# Side-chain swaps in a minibinder against RlpA

The target was the probable endolytic peptidoglycan transglycosylase RlpA from Terriglobia.

Target sequence: MTPPVDGETGLASWYGHPYDGRQAADGEIYDMETMVAAHRTLPFQTRVLVENLDNGLSTEVRIIDRGPFVDGRIIDLSHAAAKQIALIGPGVAHVKLHLLSEPAQSTPAVFAVQVGAFADHANAVRLETQMRERFGAARIVRREGNPVLWRVLAGSAPTPEAAESLRADLDSRTFVVRIDDPSSN

Starting binder: DNEELYEKLMKITDEVMDSGIKDPKEKAKELKEKLEKVEYLPEYAKIIEDAIEKLKEIAESEEDVDAEEKAYAAQIFYNHLYALEEANQ

Computed backbone of the complex, before any changes:
């Protein structure tokens, strides 16, 4: 297994409405007043210290969700976590991630590339079909919200680096993501 | 009050984003016009204007492939409104 993304830097924001009270990617209900966050590739339940490089404050979060899927953003914090590092007012901050612990892995990791997301399910199905033909594997993942988003994941790779190689043949709006449901295979 | 203002801005934003307007430029124009009619205190003006501009840029996108960025821009707008509500407690 590739080591977790320790020392990663990038932009952080936070998320509340409309996601508060809805199911997170790990299956639990997102309560924005708990110390949790979204990350694209860290295993769920990984504990991360988030250092706000703009002010030096830090907070600890547990990964429960997938995202963000926007260039330059590496983590979305709960309201409670964002408040601890004075992120609420600025809305965005430069952060550094320090890996504190990672749960034991019971199955091999699988990574894919998010190639699109759509409010219209039919558009997601069309892209999924194209991606399955091209890469041999594809799936649609539902993201709670208003509107609900239908995320299209292409390919299947055992490491983030292998998934990154799949991205080389795709446009710049794609993201490597960990596939999270072992039973979905 | 700020809770009422927040709820009004959210409702307007949701209605325009969920509308049947197909032309992205027309959608952005509708959003701007409706949000500009809402009365708010001068100290919020810059934050609201910046948020409106970001939503306008995103609403002008023509393709569903940008749905994550649209959702994220809306999230930033809601976050700004939420921060304003908290600041006046």
């Amino acid at each position: 297994m590739t080591p977790p993304v320790d020392g990663e830097t990038g932009l952080a924001s936070w998320y509340g409405h409309p996601y508060d009270g809805r199911q997170a990617a790990d299956g639990e209900i997102y309560d924005m007043e708990t110390m949790v966050a979204a990350h694209r590739t860290l295993p769920f339940q990984t504990r991360v210290l988030v250092e706000n490089l703009d002010n030096g404050l830090s907070t600890e979060v547990r990964i429960i969700d997938r995202g963000p899927f926007v260039d330059g953003r590496i983590i979305d914090l709960s309201h409670a976590a964002a408040k601890q590092i004075a992120l609420i007012g600025p809305g965005v901050a430069h952060v550094k991630l320090h890996l504190l612990s990672e749960p034991a892995q019971s199955t091999p990791a699988v990574f894919a590339v998010q190639v699109g997301a759509f409010a219209d399910h039919a558009n997601a199905v069309r892209l999924e079909t194209q991606m399955r033909e091209r890469f041999g594997a594809a799936r649609i993942v539902r993201r709670e919200g208003n509107p609900v988003l239908w995320r299209v994941l292409a390919g299947s790779a055992p490491t983030p680096e292998a998934a990154e190689s799949l991205r080389a043949d795709l446009d710049s709006r794609t993201f490597v993501v960990r596939i999270d449901d072992p039973s979905s295979n | 009050d700020n809770e009422e203002l927040y709820e009004k801005l959210m409702k307007i934003t949701d209605e325009v984003m969920d509308s049947g307007i197909k032309d992205p430029k027309e959608k952005a124009k509708e959003l701007k016009e409706k949000l500009e009619k809402v009365e708010y205190l001068p100290e919020y003006a810059k934050i609201i204007e910046d948020a409106i501009e970001k939503l306008k840029e995103i609403a002008e996108s023509e393709e569903d492939v940008d749905a994550e960025e649209k959702a994220y821009a809306a999230q930033i707008f809601y976050n700004h409104l939420y921060a304003l509500e908290e600041a006046n407690q």

Every structure and binding effect described here was predicted by computation, and none was measured in an experiment.

## Round 1: D14N/A71F/N79H

D14N/A71F/N79H was predicted to bind worse than the reference, the best design so far, which here was the starting binder. Asn79, on the binder's fourth helix, had rested against target Trp14 and hydrogen-bonded to its backbone, while binder Asp14 and Ala71 only grazed the target. The variant could not be placed reliably. Histidine may have spoiled that bond, or phenylalanine may have been too bulky.

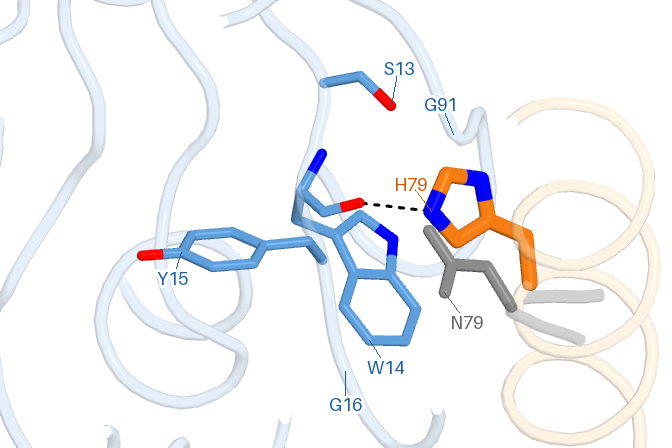
N79H near target Trp14, Tyr15 and Gly16, with the old side chain in gray, the new one in orange and target residues in blue. Dashes in these pictures mark polar contacts in a single prediction; the text counts only contacts that most of the models share.

## Round 2: Y78F/Y82W

The aromatic swaps Y78F/Y82W were predicted to weaken binding. Binder Tyr78 had lain against target His17 and Pro18, and Tyr82 against target Trp14, Met32 and His79. No dependable binding mode emerged, so keeping rings was not enough. A missing hydroxyl or the larger indole could have been responsible.

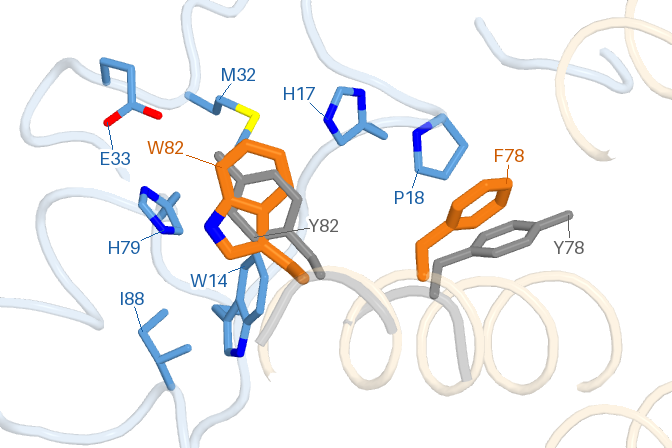
Y78F/Y82W amid target Trp14, His17, Pro18, Met32 and His79.

## Round 3: D18E/D66P/A71Y

D18E/D66P/A71Y ranked lower than the reference. Asp66, in the binder loop before helix 4, had formed a salt bridge with target Arg173, whereas binder Asp18 and Ala71 made only glancing contact. The new placement was uncertain. Proline might have constrained the loop awkwardly, and a large ring at 71 was again a suspect.

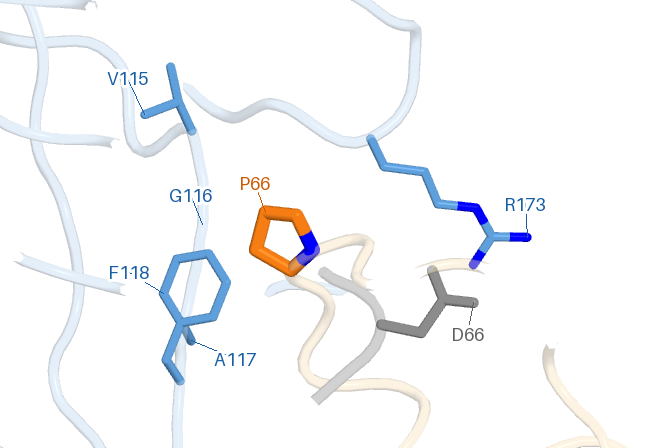
D66P beside target Ala117, Phe118 and Arg173.

## Round 4: D18S/A67P/E68D

D18S/A67P/E68D was predicted to be deleterious. Binder Ala67 had leaned on target Phe118. Its neighbor Glu68 had nestled against target Phe69 and Ala117, hydrogen-bonded to Gln114 and paired with Arg151. Aspartate keeps the charge but may have been too short to reach those partners, although the lack of a trustworthy complex left all three swaps in question.

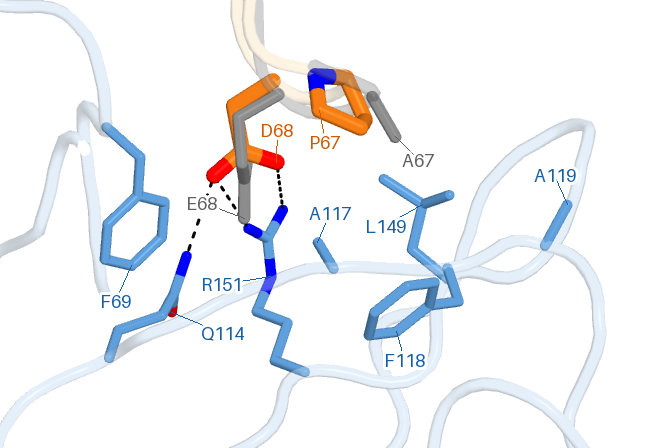
A67P/E68D near target Phe69, Gln114, Phe118 and Arg151.

## Round 5: Y6E/N79P

The prediction for Y6E/N79P was diminished binding, with no clear docking position. Binder Tyr6 had only brushed target His17, making position 79 the likelier cause. Proline there could not reproduce asparagine's hydrogen bond to the target Trp14 backbone, and it tends to kink a helix.

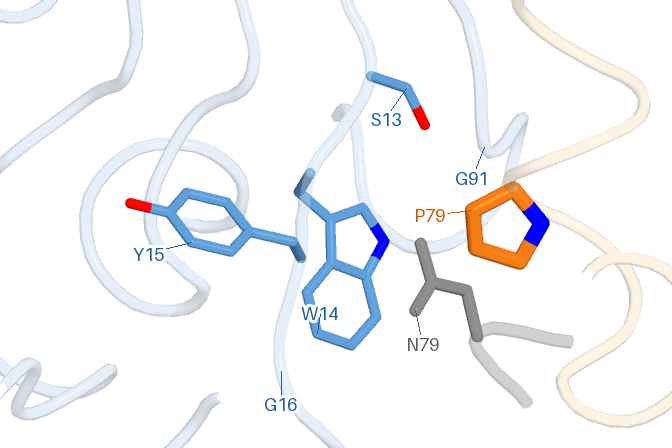
N79P, overlaid on the earlier design's pose, near target Trp14 and Tyr15.

## Round 6: E68Q/E86D

With E68Q/E86D, the binder was predicted to bind worse, and its position became unreliable. Glutamine matches the length of binder Glu68 but lacks the charge for a salt bridge with target Arg151. Shortening binder Glu86 could also have broken its hydrogen bond to target His79.

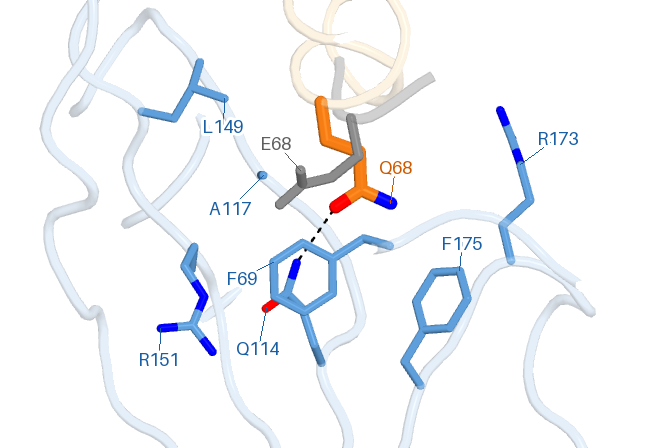
E68Q among target Phe69, Gln114, Ala117 and Arg151.

## Round 7: Y6S/E86F

Y6S/E86F was predicted to be roughly neutral and was not carried forward. Binder Ser6 made no lasting contact with the target. Binder Phe86 gave up the hydrogen bond to target His79 and settled against Lys83 and Ile88, perhaps an even trade of polar for nonpolar contact. That bond thus seemed replaceable, shifting suspicion in round 6 toward E68Q.

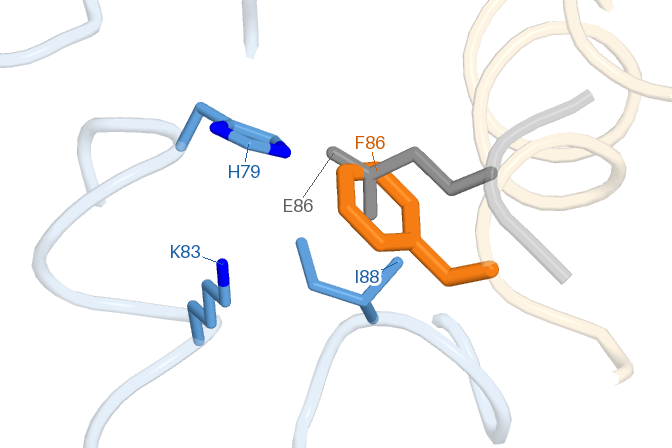
E86F beside target His79, Lys83 and Ile88.

## Round 8: A67G/Y72D

A67G/Y72D was predicted to strengthen binding and became the reference. Where binder Ala67 had touched target Phe118, Gly67 formed a backbone-to-backbone hydrogen bond with target Ala117, plausibly because losing the methyl group let the chains approach.

Binder Tyr72 had contacted target Val70, Arg73 and Asp76, hydrogen-bonding to the latter two. Asp72 kept the Val70 contact, let go of Asp76 and made a salt bridge with Arg73. Either swap could have supplied the gain.

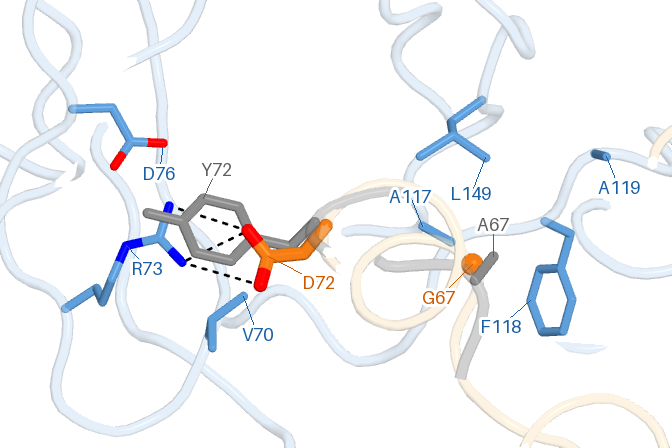
A67G/Y72D with target Val70, Arg73, Asp76, Ala117 and Phe118.

## Round 9: E68W/Y82Q

E68W/Y82Q ranked lower than the new reference and yielded no convincing complex. Tryptophan put a bulky, uncharged ring where binder Glu68 had paired with target Arg151. Glutamine removed the binder ring that had covered target Trp14 and Met32. Both changes plausibly suited their surroundings poorly.

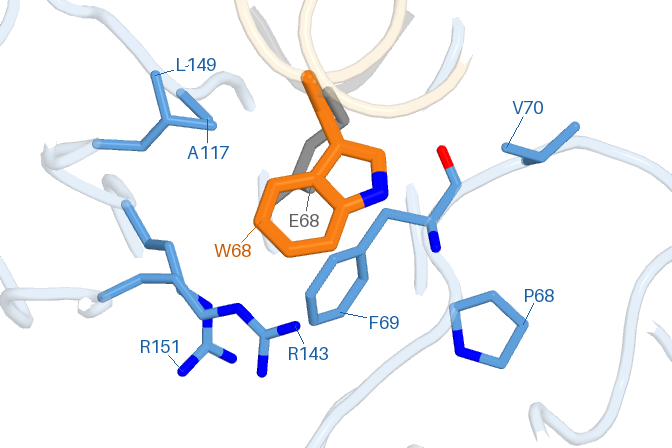
E68W near target Phe69, Ala117, Arg143 and Arg151.

## Round 10: D72K/Y82G

D72K/Y82G was predicted to diminish binding, and the model could not settle on an arrangement. Lysine put a positive charge where binder Asp72 had paired with target Arg73, inviting repulsion. Glycine at 82 removed the side chain facing target Trp14, Met32 and His79, and may also have loosened the helix.

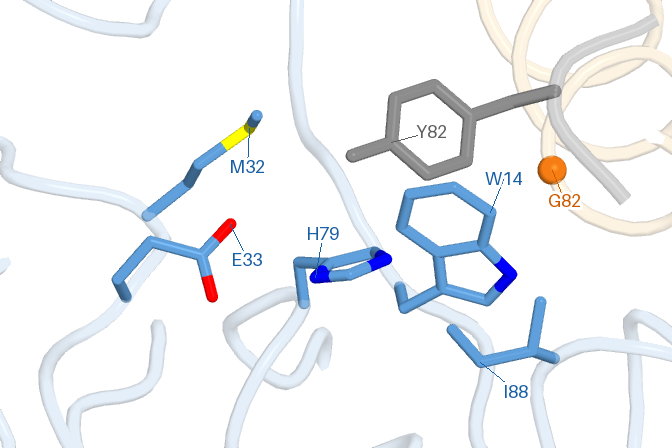
Y82G opposite target Trp14, Met32 and His79.

## Round 11: K46E/D66S/I76M

K46E/D66S/I76M was predicted to boost binding, so all three swaps were kept. Binder Asp66 had held a salt bridge with target Arg173 and a hydrogen bond to the Ala117 backbone, whereas Ser66 merely skimmed Ala117. Binder Met76 gained faint contact with target Ser13 and Arg73, and position 46, on helix 3, remained without lasting contact. Elsewhere, binder Asp14 came to rest against target His17.

These contacts did not readily explain the gain, but they suggested that the salt bridge from position 66 was dispensable.

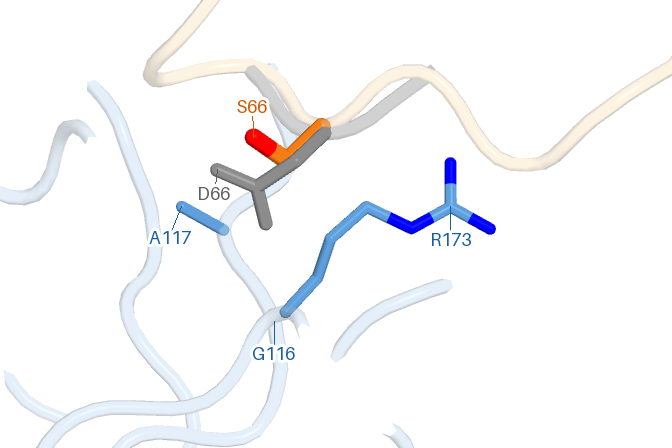
D66S near target Gly116, Ala117 and Arg173.

## Round 12: D18E/G67L/E68D

D18E/G67L/E68D was predicted to bind far worse than the updated reference, with no credible placement. Leucine added bulk where binder Gly67 had bonded to the backbone of target Ala117, while aspartate again shortened the reach toward target Gln114 and Arg151. Binder Asp18 had scarcely met target Asn146, so its swap seemed a less likely cause.

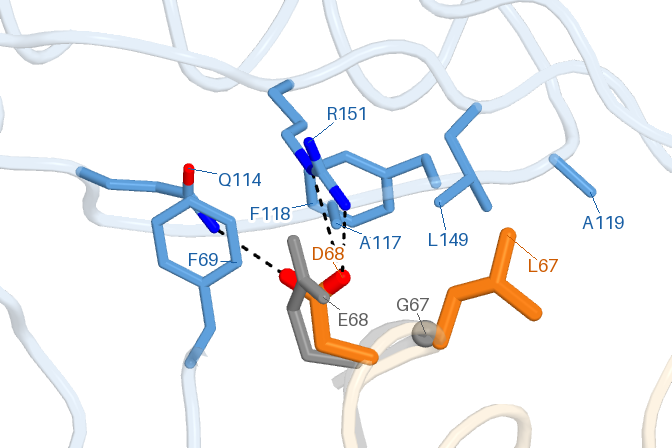
G67L/E68D among target Gln114, Ala117, Phe118 and Arg151.

## Round 13: D14E/G67L/M76H

D14E/G67L/M76H also ranked much lower, and its binding mode was unresolved. Binder Asp14 had hydrogen-bonded to target His17, and binder Met76 had been marginal. G67L was common to this drop and the last, consistent with crowding at target Ala117, though it was never tested alone.

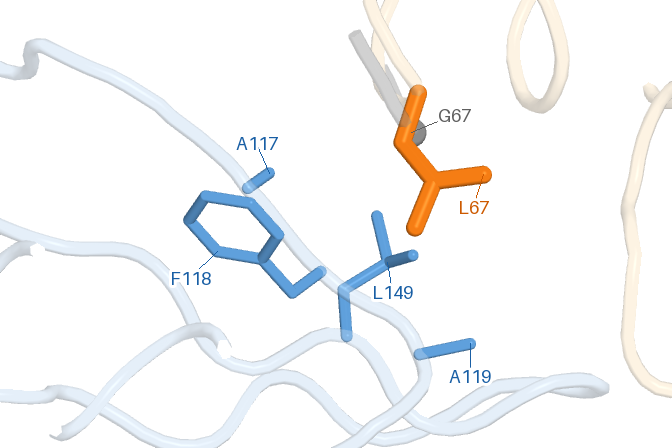
G67L next to target Ala117, Phe118 and Ala119.

## Round 14: M10D/D18T

M10D/D18T was predicted to weaken binding. Met10, on the binder's first helix, had lain against target His17, but the shorter, charged Asp10 made no sustained contact. Binder Asp14 also lost its packing against His17, while binder Tyr82 picked some up. Binder Thr18 grazed target Asn146 as aspartate had, so reduced cover of His17 by helix 1 was the likelier explanation.

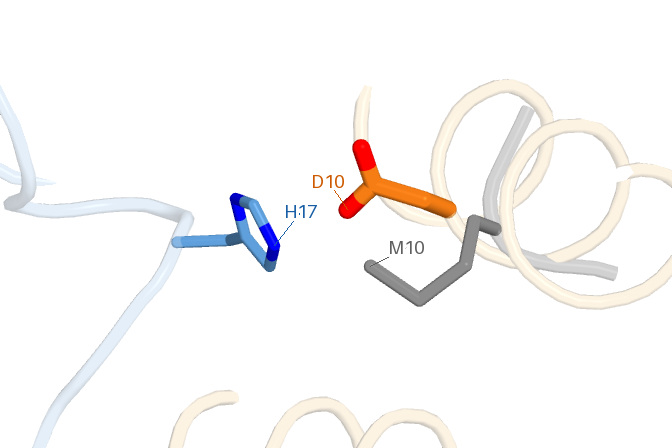
M10D facing target His17.

## Round 15: E68F/N79L

The pair E68F/N79L was predicted to be strongly deleterious and left the binder's position in doubt. Both swaps put hydrophobic side chains where polar ones had made specific bonds. Phenylalanine could not pair with target Arg151, nor could leucine's side chain hydrogen-bond to the target Trp14 backbone.

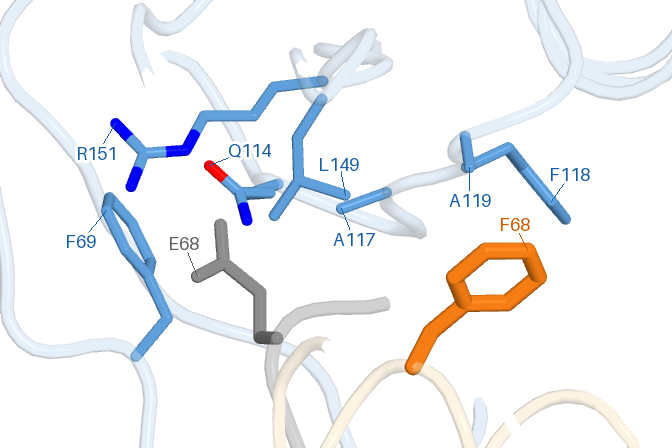
E68F, overlaid on the earlier design's pose, near target Phe69, Gln114 and Arg151.

## Round 16: D64P/K70M

D64P/K70M was predicted to bind far better and became the reference. Binder Asp64 had made a backbone hydrogen bond to target Arg173, which Pro64 only brushed. Neither lysine nor methionine at binder position 70 held a lasting contact.

The gains appeared elsewhere. Binder Lys22 settled against target Ala119 and Asp120, and binder Gln75 traded hydrogen bonds with target Asp76 and the Trp14 backbone for one to the His17 backbone. Proline may have stiffened the loop before helix 4, or methionine may have improved the binder's own packing, but local contacts did not account for the result.

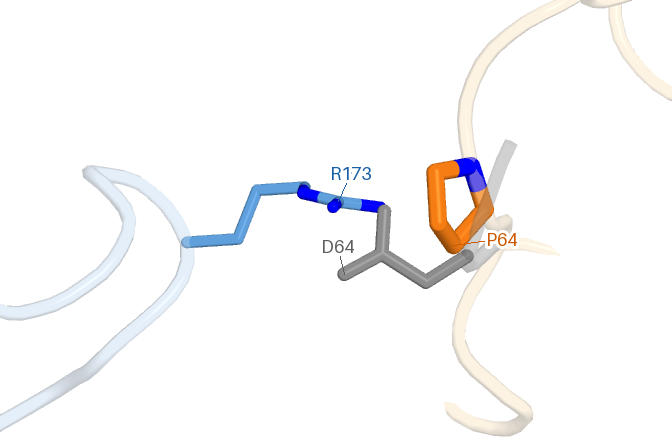
D64P beside target Arg173.

## The final design

The best design overall carried K46E/D64P/D66S/A67G/K70M/Y72D/I76M and was predicted to bind far better than the starting binder, with a confidently modelled interface.

Final binder: DNEELYEKLMKITDEVMDSGIKDPKEKAKELKEKLEKVEYLPEYAEIIEDAIEKLKEIAESEEPVSGEEMADAAQMFYNHLYALEEANQ

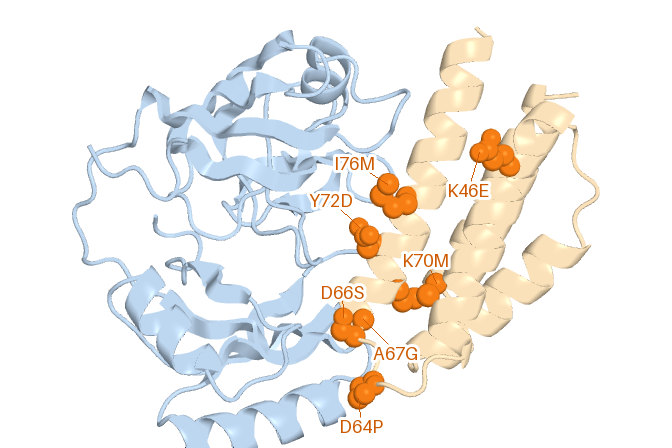
The whole final complex, with the target in pale blue, the binder in pale orange and side chains that differ from the start as orange spheres.

## What RlpA wants from a binder

The predictions favored an interface carried by binder helix 4, although swaps always came in groups, so single-position preferences remain inferences. Near the start of that helix, they favored glycine at 67 against the target Ala117 backbone and a long acidic side chain at 68. In the final model, Glu68 reached target Gln114, Arg143 and Arg151, while binder Glu69 and Asp72 paired with target Arg173 and Arg73.

Farther along, the favored design used amides, Gln75 and Asn79, to bond to the target backbone at His17 and Trp14. Binder Tyr78 covered target His17 and Pro18 and hydrogen-bonded to Asn146, and Tyr82 covered target Trp14, Met32 and His79. From helix 1, Met10 and Asp14 added support at target His17. Position 86 appeared to accept glutamate or phenylalanine, and the best loop carried Pro64 and Ser66.

The predictions argued against leucine at 67, large rings at 71, lysine at 72, aspartate at 10 and proline at 66, 67 or 79. Above all, they favored keeping binder Glu68, Asn79 and Tyr82, since every variant that replaced one of them ranked lower.